Q: The target is a DUF3303 domain-containing protein, with this sequence: MQFMVIETFRNQDAKTVYRRFKEKGRMMPDGLAFVASYVTADLGRCFQVMECEDVTLLQRWVAEWSDIVAFEIVPVAAGKDVGAALSGQL

The starting minibinder, our first parent sequence, is: NNPNLPPREKRTAARHAREFLSILDQYEERMVPLLRSPAIRRLVRRIIRRGRQQAEQAIAEEASEEVVESIMVDTILAILDAVEIDNQ

Predicted complex (target, then binder):
């Protein structure tokens, strides 16, 4: 299952986030995969697509960052997968 | 299926580097003019140029995602340091 993870830096403090990223990397638990990342042009927000079979892996990863990042997490599916699941394919 | 495509990890890294190049272009066009100090604007443009050159080299060398992320983070931190000085 894939998730759109919308990140907003608390107190507009992007430097603290990128410093932790530089020092520790993403700190992702096994079973949580990074799929894609998009950063806003003003460098103030990040939109990431992540994938896992167990949402508690995502929740554990969020806990490593929630002190400095506010999260909105939206379950998503790729458009091709939605089309296949809704039938009428082929 | 294209048999000449780089391994999946390398294709992901190259895509991230190209996305970063686009982000740097937009930042230079839209955000740099808003900086107050001409000296800081010049400094940030130099930081962007260096980050662009590093990302382009990483694509050409088929660098790992870790290398691309390091270039991105270092470039962003340098920009943010310069912007902080402009705000003082």
């Amino acid at each position: 299952m894939q998730f759109m993870v919308i990140e907003t830096f608390r107190n507009q403090d992007a430097k603290t986030v990128y410093r932790r990223f530089k020092e520790k990397g993403r700190m992702m638990p096994d079973g949580l995969a990074f799929v894609a990342s998009y950063v806003t042009a003003d460098l103030g927000r990040c939109f990431q697509v992540m994938e896992c079979e167990d949402v508690t892996l995502l929740q554990r990863w969020v806990a490593e960052w929630s002190d400095i990042v506010a999260f909105e997490i939206v379950p998503v599916a790729a458009g091709k997968d939605v089309g296949a699941a809704l039938s009428g394919q082929l | 299926n294209n048999p000449n495509l780089p391994p999946r990890e390398k294709r992901t890294a190259a895509r991230h580097a190209r996305e970063f190049l686009s982000i740097l272009d937009q930042y230079e066009e839209r955000m740099v003019p808003l900086l107050r100090s001409p000296a800081i604007r010049r400094l940030v443009r130099r930081i962007i140029r260096r980050g662009r050159q590093q990302a382009e080299q990483a694509i050409a060398e088929e660098a790992s995602e870790e290398v691309v992320e390091s270039i991105m983070v270092d470039t962003i931190l340098a920009i943010l340091d310069a912007v902080e000085i402009d705000n003082q």

A: Every structure and outcome here reflects a computed view of the interface, not a laboratory measurement.

Q: The binder's I76, in helix 3, rests against the target's Y18. Would I76->E hurt the binder's grip?

A: Yes, it is predicted to weaken binding, so the parent sequence stays. The mutant cannot be placed reliably on the target. Glutamate probably pays a price for putting a charge where a hydrocarbon side chain met an aromatic ring.

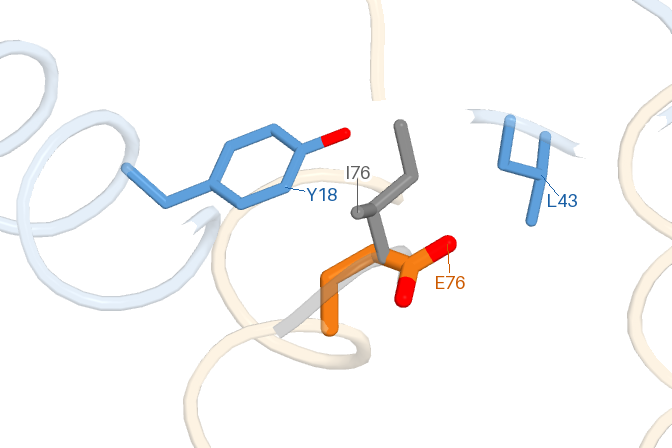
I76->E near target Y18 and L43, with the old side chain in gray, the new one in orange and target residues in blue. Dashes in these pictures mark polar contacts in a single prediction; some don't hold up in repeat predictions, and the text doesn't count them.

Q: The binder's I23, in helix 1, touches target V39, while its L77, in helix 3, lies against target Y18, R19 and K22. Is I23->G + L77->M harmful or helpful to the complex?

A: Harmful, by the prediction, and neither edit is kept. No dependable bound arrangement emerges. Glycine removes a nonpolar side chain and tends to destabilize helices, but the methionine could also be responsible.

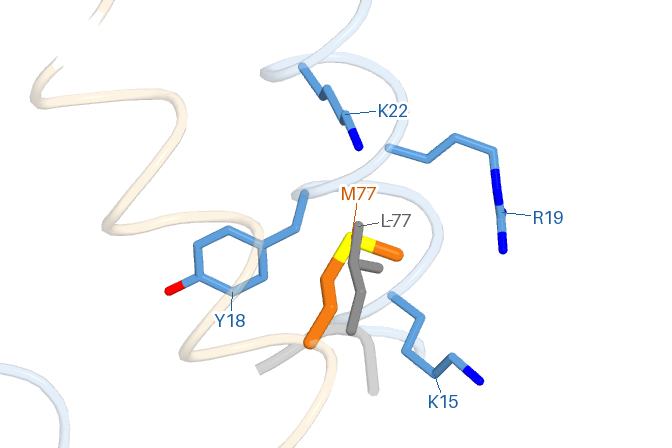
L77->M with target K15, Y18, R19 and K22.

Q: E19, in binder helix 1, only grazes target S37. Is the E19->N mutant going to bind worse?

A: No, it is predicted to bind better, and it becomes the parent sequence. N19 settles against target Y38. Elsewhere, binder H16 gains contact with target A36, I76 with target L43, and L77 with target K15. A shorter, neutral amide may fit beside this target strand more easily than a carboxylate that needs to stay hydrated.

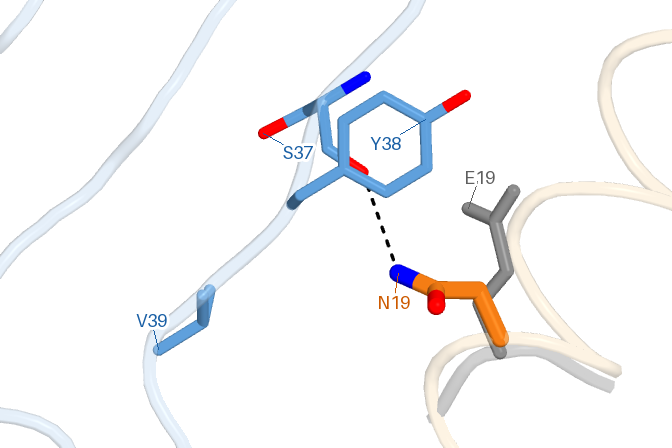
E19->N beside target S37, Y38 and V39.

Q: V73, in binder helix 3, sits among target Y18, F21 and K22. Would V73->I loosen the binder's hold?

A: No, predicted binding holds steady, and the parent sequence keeps valine. Isoleucine touches target F21 and K22 but no longer Y18. Its extra carbon seems to be tolerated without adding useful packing.

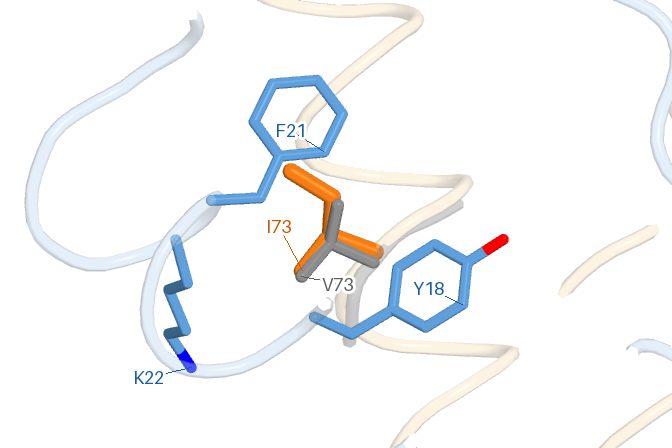
V73->I with target Y18, F21 and K22.

Q: E69, in binder helix 3, touches target F21 and forms a salt bridge with target R26. Does E69->R harm or help the complex?

A: It is expected to harm it, so E69 stays. Arginine still reaches F21, but the salt bridge is gone. Binder H16, N19 and Q26 also lose their respective contacts with target A36, Y38 and A41. The likely cause is that a positive charge now faces the target's positive R26.

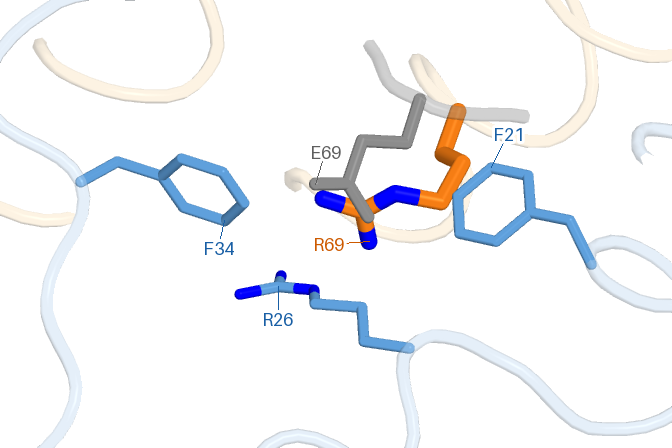
E69->R near target F21, R26 and F34.

Q: E65, in binder helix 3, just brushes target F34. Is the E65->L mutant going to bind worse?

A: No, about equally in the prediction, and the edit is not carried forward. Leucine now lies against target F34, as does binder T12, while binder H16 loses target A36. These changes may offset one another, or the added contact may simply matter little.

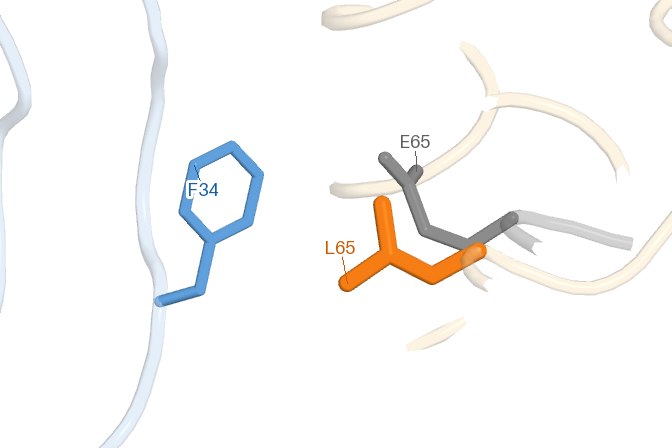
E65->L beside target F34.

Q: H16, in binder helix 1, leans on target F34 and A36. Would H16->T hurt the grip?

A: No, modelled binding is about the same, and the parent sequence is unchanged. Threonine makes no consistent contact with the target, which suggests that the histidine's contacts contribute little.

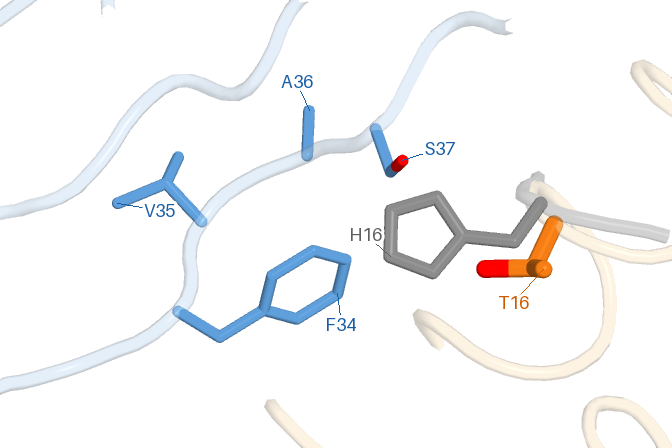
H16->T with target F34, V35, A36 and S37.

Q: In binder helix 3, I76 touches target Y18 and L43, and L77 touches target K15, Y18, R19 and K22. Is I76->V + L77->V harmful or helpful?

A: Very harmful, according to the prediction, and both edits are dropped. The binder's position becomes uncertain. Valine is still nonpolar, but it is smaller and less suited to helices, so reach or helix stability may suffer. The effects of the two edits cannot be separated.

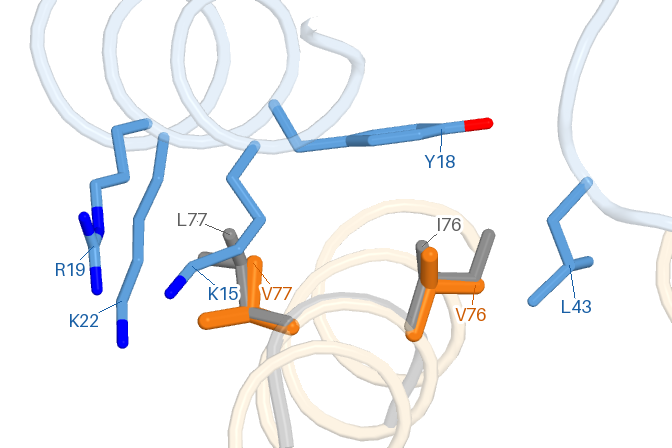
I76->V + L77->V with target K15, Y18, R19, K22 and L43.

Q: L80, in binder helix 3, covers target A14 and K15. Is the L80->A mutant going to bind worse?

A: Yes, predicted binding is far worse, so L80 stays. There is no trustworthy model of this complex. Alanine suits a helix well, so the loss probably comes from removing the nonpolar bulk that reached the target's helix.

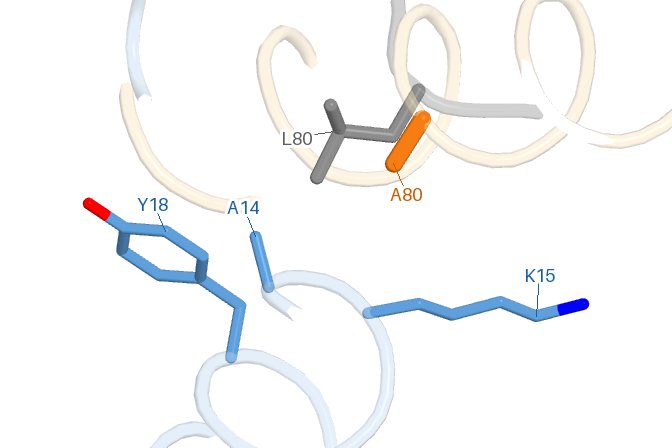
L80->A near target A14, K15 and Y18.

Q: Y27, in binder helix 1, lies against D42 and L43 in a target loop. Would Y27->Q weaken the binder's hold?

A: Yes, weaker binding is expected, and tyrosine is retained. Glutamine keeps only the L43 contact, and the binder shifts on the target. Binder L80 picks up target L43 as I76 loses it, and binder H16 and Q26 part from target A36 and A41. The broad ring may help seat the binder in a way a flexible amide cannot.

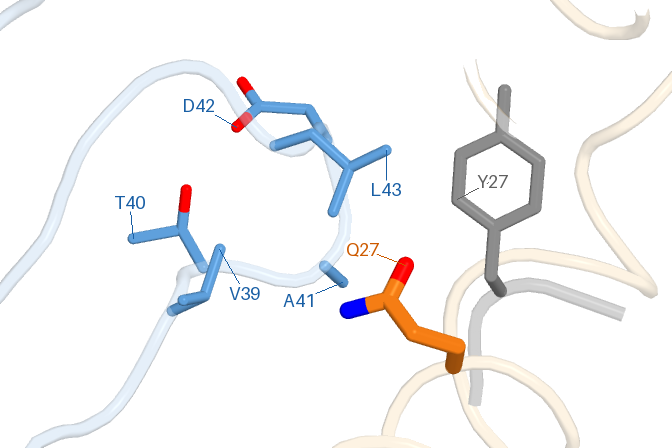
Y27->Q with target V39, T40, A41, D42 and L43.

Q: Binder Y27 touches target D42 and L43, and D81, in binder helix 3, forms a salt bridge with target K15. Does Y27->M + D81->L harm or help the complex?

A: It is predicted to do a great deal of harm, and the parent sequence stands. The placement is too uncertain to show new contacts. Losing both an aromatic ring and a charge pair could explain the drop, though the share of each is unknown.

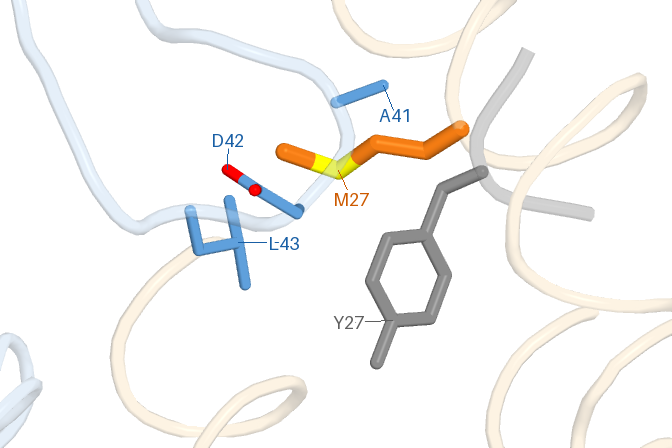
Y27->M near target A41, D42 and L43.

Q: Binder E69 touches target F21 and pairs with R26, while binder L77 contacts target K15, Y18, R19 and K22. Is E69->K + L77->I going to bind worse?

A: Yes, much worse in the prediction, so neither edit is kept. No clear binding mode appears. Lysine reverses the charge, as arginine did, and isoleucine branches closer to the backbone than leucine, which may spoil the fit. Either or both could matter.

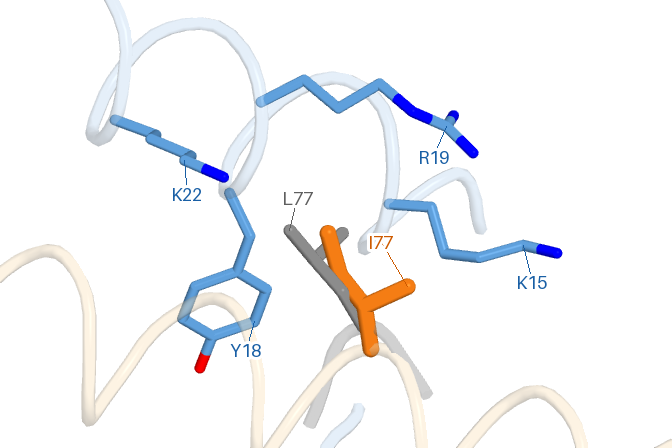
L77->I with target K15, Y18, R19 and K22.

Q: Binder H16 rests on target F34 and A36, and binder D81 pairs with target K15. Would H16->M + D81->Q hurt the grip?

A: Yes, computed binding weakens, and the parent sequence stays. The mutant's contacts cannot be read with confidence. Since threonine was tolerated at position 16, the lost salt bridge is a plausible cause, but methionine may carry a cost of its own.

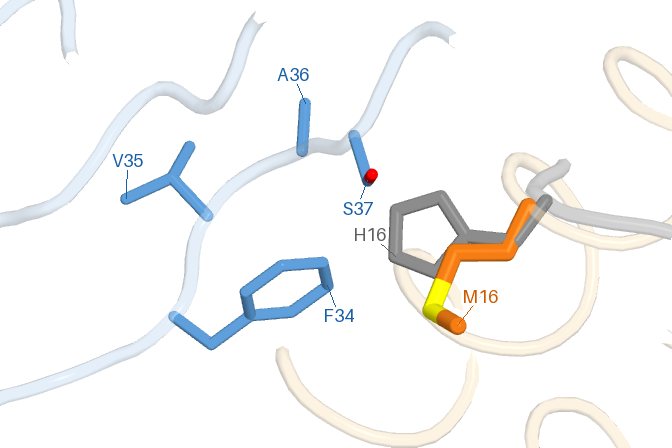
H16->M with target F34, V35, A36 and S37.

Q: T12, in binder helix 1, makes only glancing contact with target V35. Is T12->V harmful or helpful?

A: Helpful, by the prediction, and V12 joins N19 in the parent sequence. Valine nestles against target F34 and V35, and binder R8 gains a salt bridge with target E51. Binder H16, Q26 and I76 lose their contacts with target A36, A41 and L43. Swapping a hydroxyl for a methyl probably suits this nonpolar patch of strand while preserving the side chain's shape.

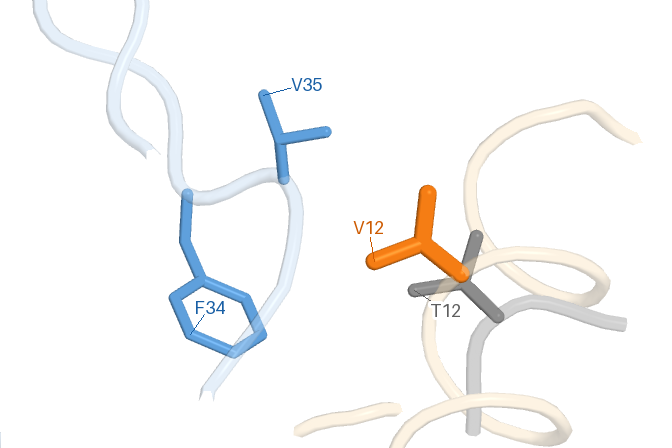
T12->V beside target F34 and V35.

Q: Binder L77 still lies among target K15, Y18, R19 and K22. Is the L77->Q mutant going to bind worse?

A: Yes, it is predicted to bind far worse, so leucine remains. The mutant finds no convincing seat on the target. Although lysine and arginine have charged tips, their hydrocarbon stems probably join Y18 in a nonpolar cradle that suits glutamine poorly.

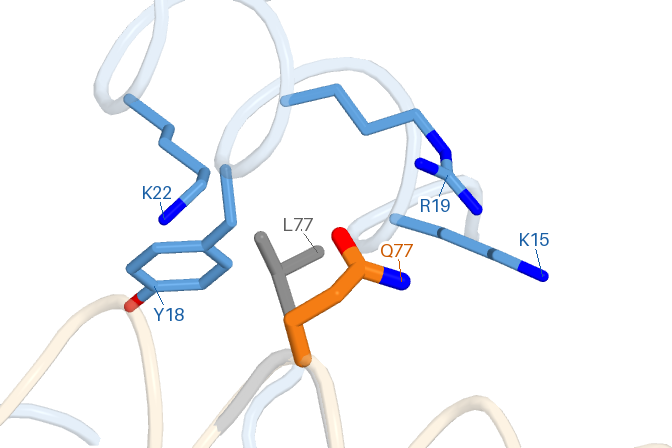
L77->Q laid onto the earlier design's pose, with target K15, Y18, R19 and K22.

Q: Binder V73 contacts target Y18, F21 and K22. With V12 now in the parent sequence, would V73->I hurt the grip?

A: No, binding is again expected to hold steady, and V73 stays. This time isoleucine keeps all those contacts. The site appears to accept either branched nonpolar residue.

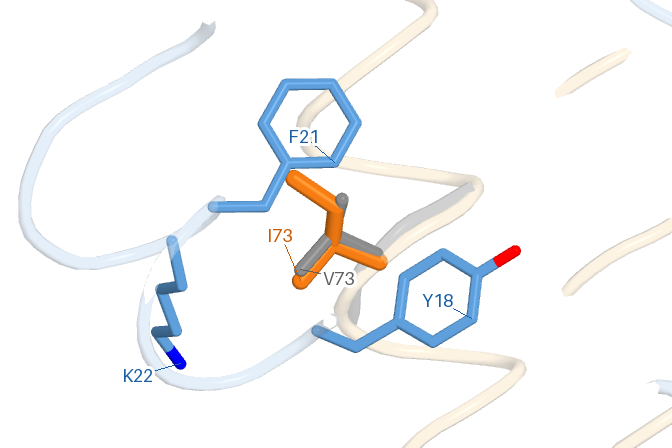
V73->I among target Y18, F21 and K22.

Q: Binder E69 lies against target F21 and R26 and forms its salt bridge with the latter. Is E69->I harmful or helpful?

A: Strongly harmful in the prediction, so glutamate is kept. Isoleucine touches only F21. Binder R8 loses its bridge to target E51 and binder H16 its contact with target S37, although binder I76 regains target L43. Both arginine and isoleucine keep F21 yet fare worse, which suggests that the negative charge facing R26 is what counts.

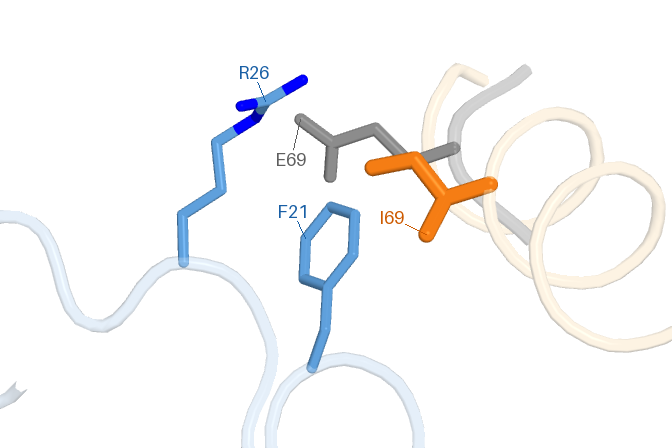
E69->I near target F21 and R26.

Q: In binder helix 1, V12 touches target F34 and V35, and I23 touches target V39. Is V12->I + I23->F going to bind worse?

A: No, it is predicted to bind far better, and both edits enter the parent sequence. I12 keeps target F34 and V35, while F23 spreads across target V39, T40, A41 and L43. Binder M72 gains target F21, and binder I76 and L80 both gain target L43. The ring plausibly fills space beside the target loop, but the larger residue at position 12 may help too, and neither edit appears alone.

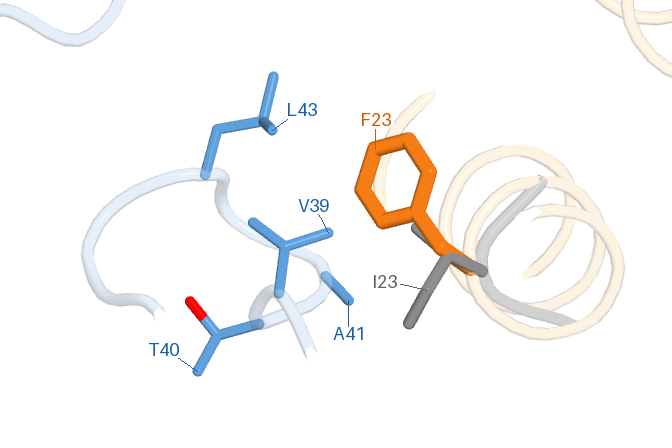
I23->F with target V39, T40, A41 and L43.

Q: Which design comes out best overall?

A: The one carrying T12->I + E19->N + I23->F relative to the start. Its predicted binding is far better than the starting design's, and its interface is modelled with confidence. Its sequence is: NNPNLPPREKRIAARHARNFLSFLDQYEERMVPLLRSPAIRRLVRRIIRRGRQQAEQAIAEEASEEVVESIMVDTILAILDAVEIDNQ

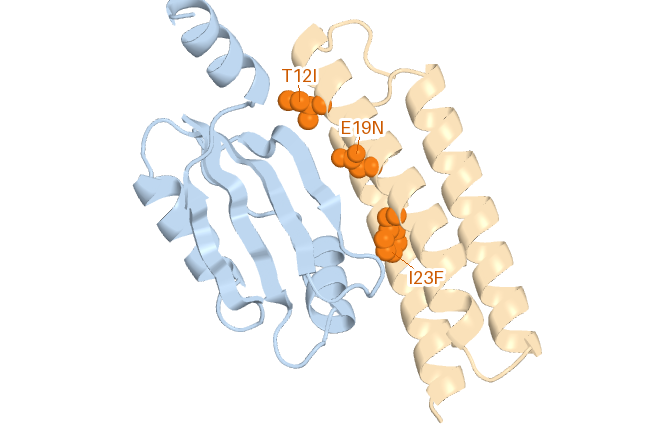
The whole final complex, with the target in pale blue, the binder in pale orange and the side chains that differ from the start as orange spheres.

Q: What does this target want from a binder?

A: The predictions favor nonpolar packing from two binder helices, flanked by matching charges. On helix 1, they favor a branched nonpolar residue at position 12 against target F34 and V35. At 19 they prefer asparagine to glutamate, and in the best design it touches target Y38 and hydrogen-bonds to the backbone of target S37. Binder R15 likewise bonds to the backbone of target V35. Near the target's L43 loop they favor aromatic rings at 23 and 27, though the support for F23 comes from a paired edit.

On helix 3, they favor keeping I76, L77 and L80 large and nonpolar against the target helix around Y18, and an acidic residue at 69 facing target R26. Binder D74 pairs with target K22, and binder D81 and E84 with target K15, but no mutant isolates the value of those bridges. There is some latitude at binder positions 16, 65 and 73, where threonine, leucine and isoleucine, respectively, make little difference.

The predictions argue against putting a charge at binder position 76 or a polar group at 77, shrinking the nonpolar side chains around 76 to 80, giving up the ring at 27, and removing or reversing the negative charge at 69.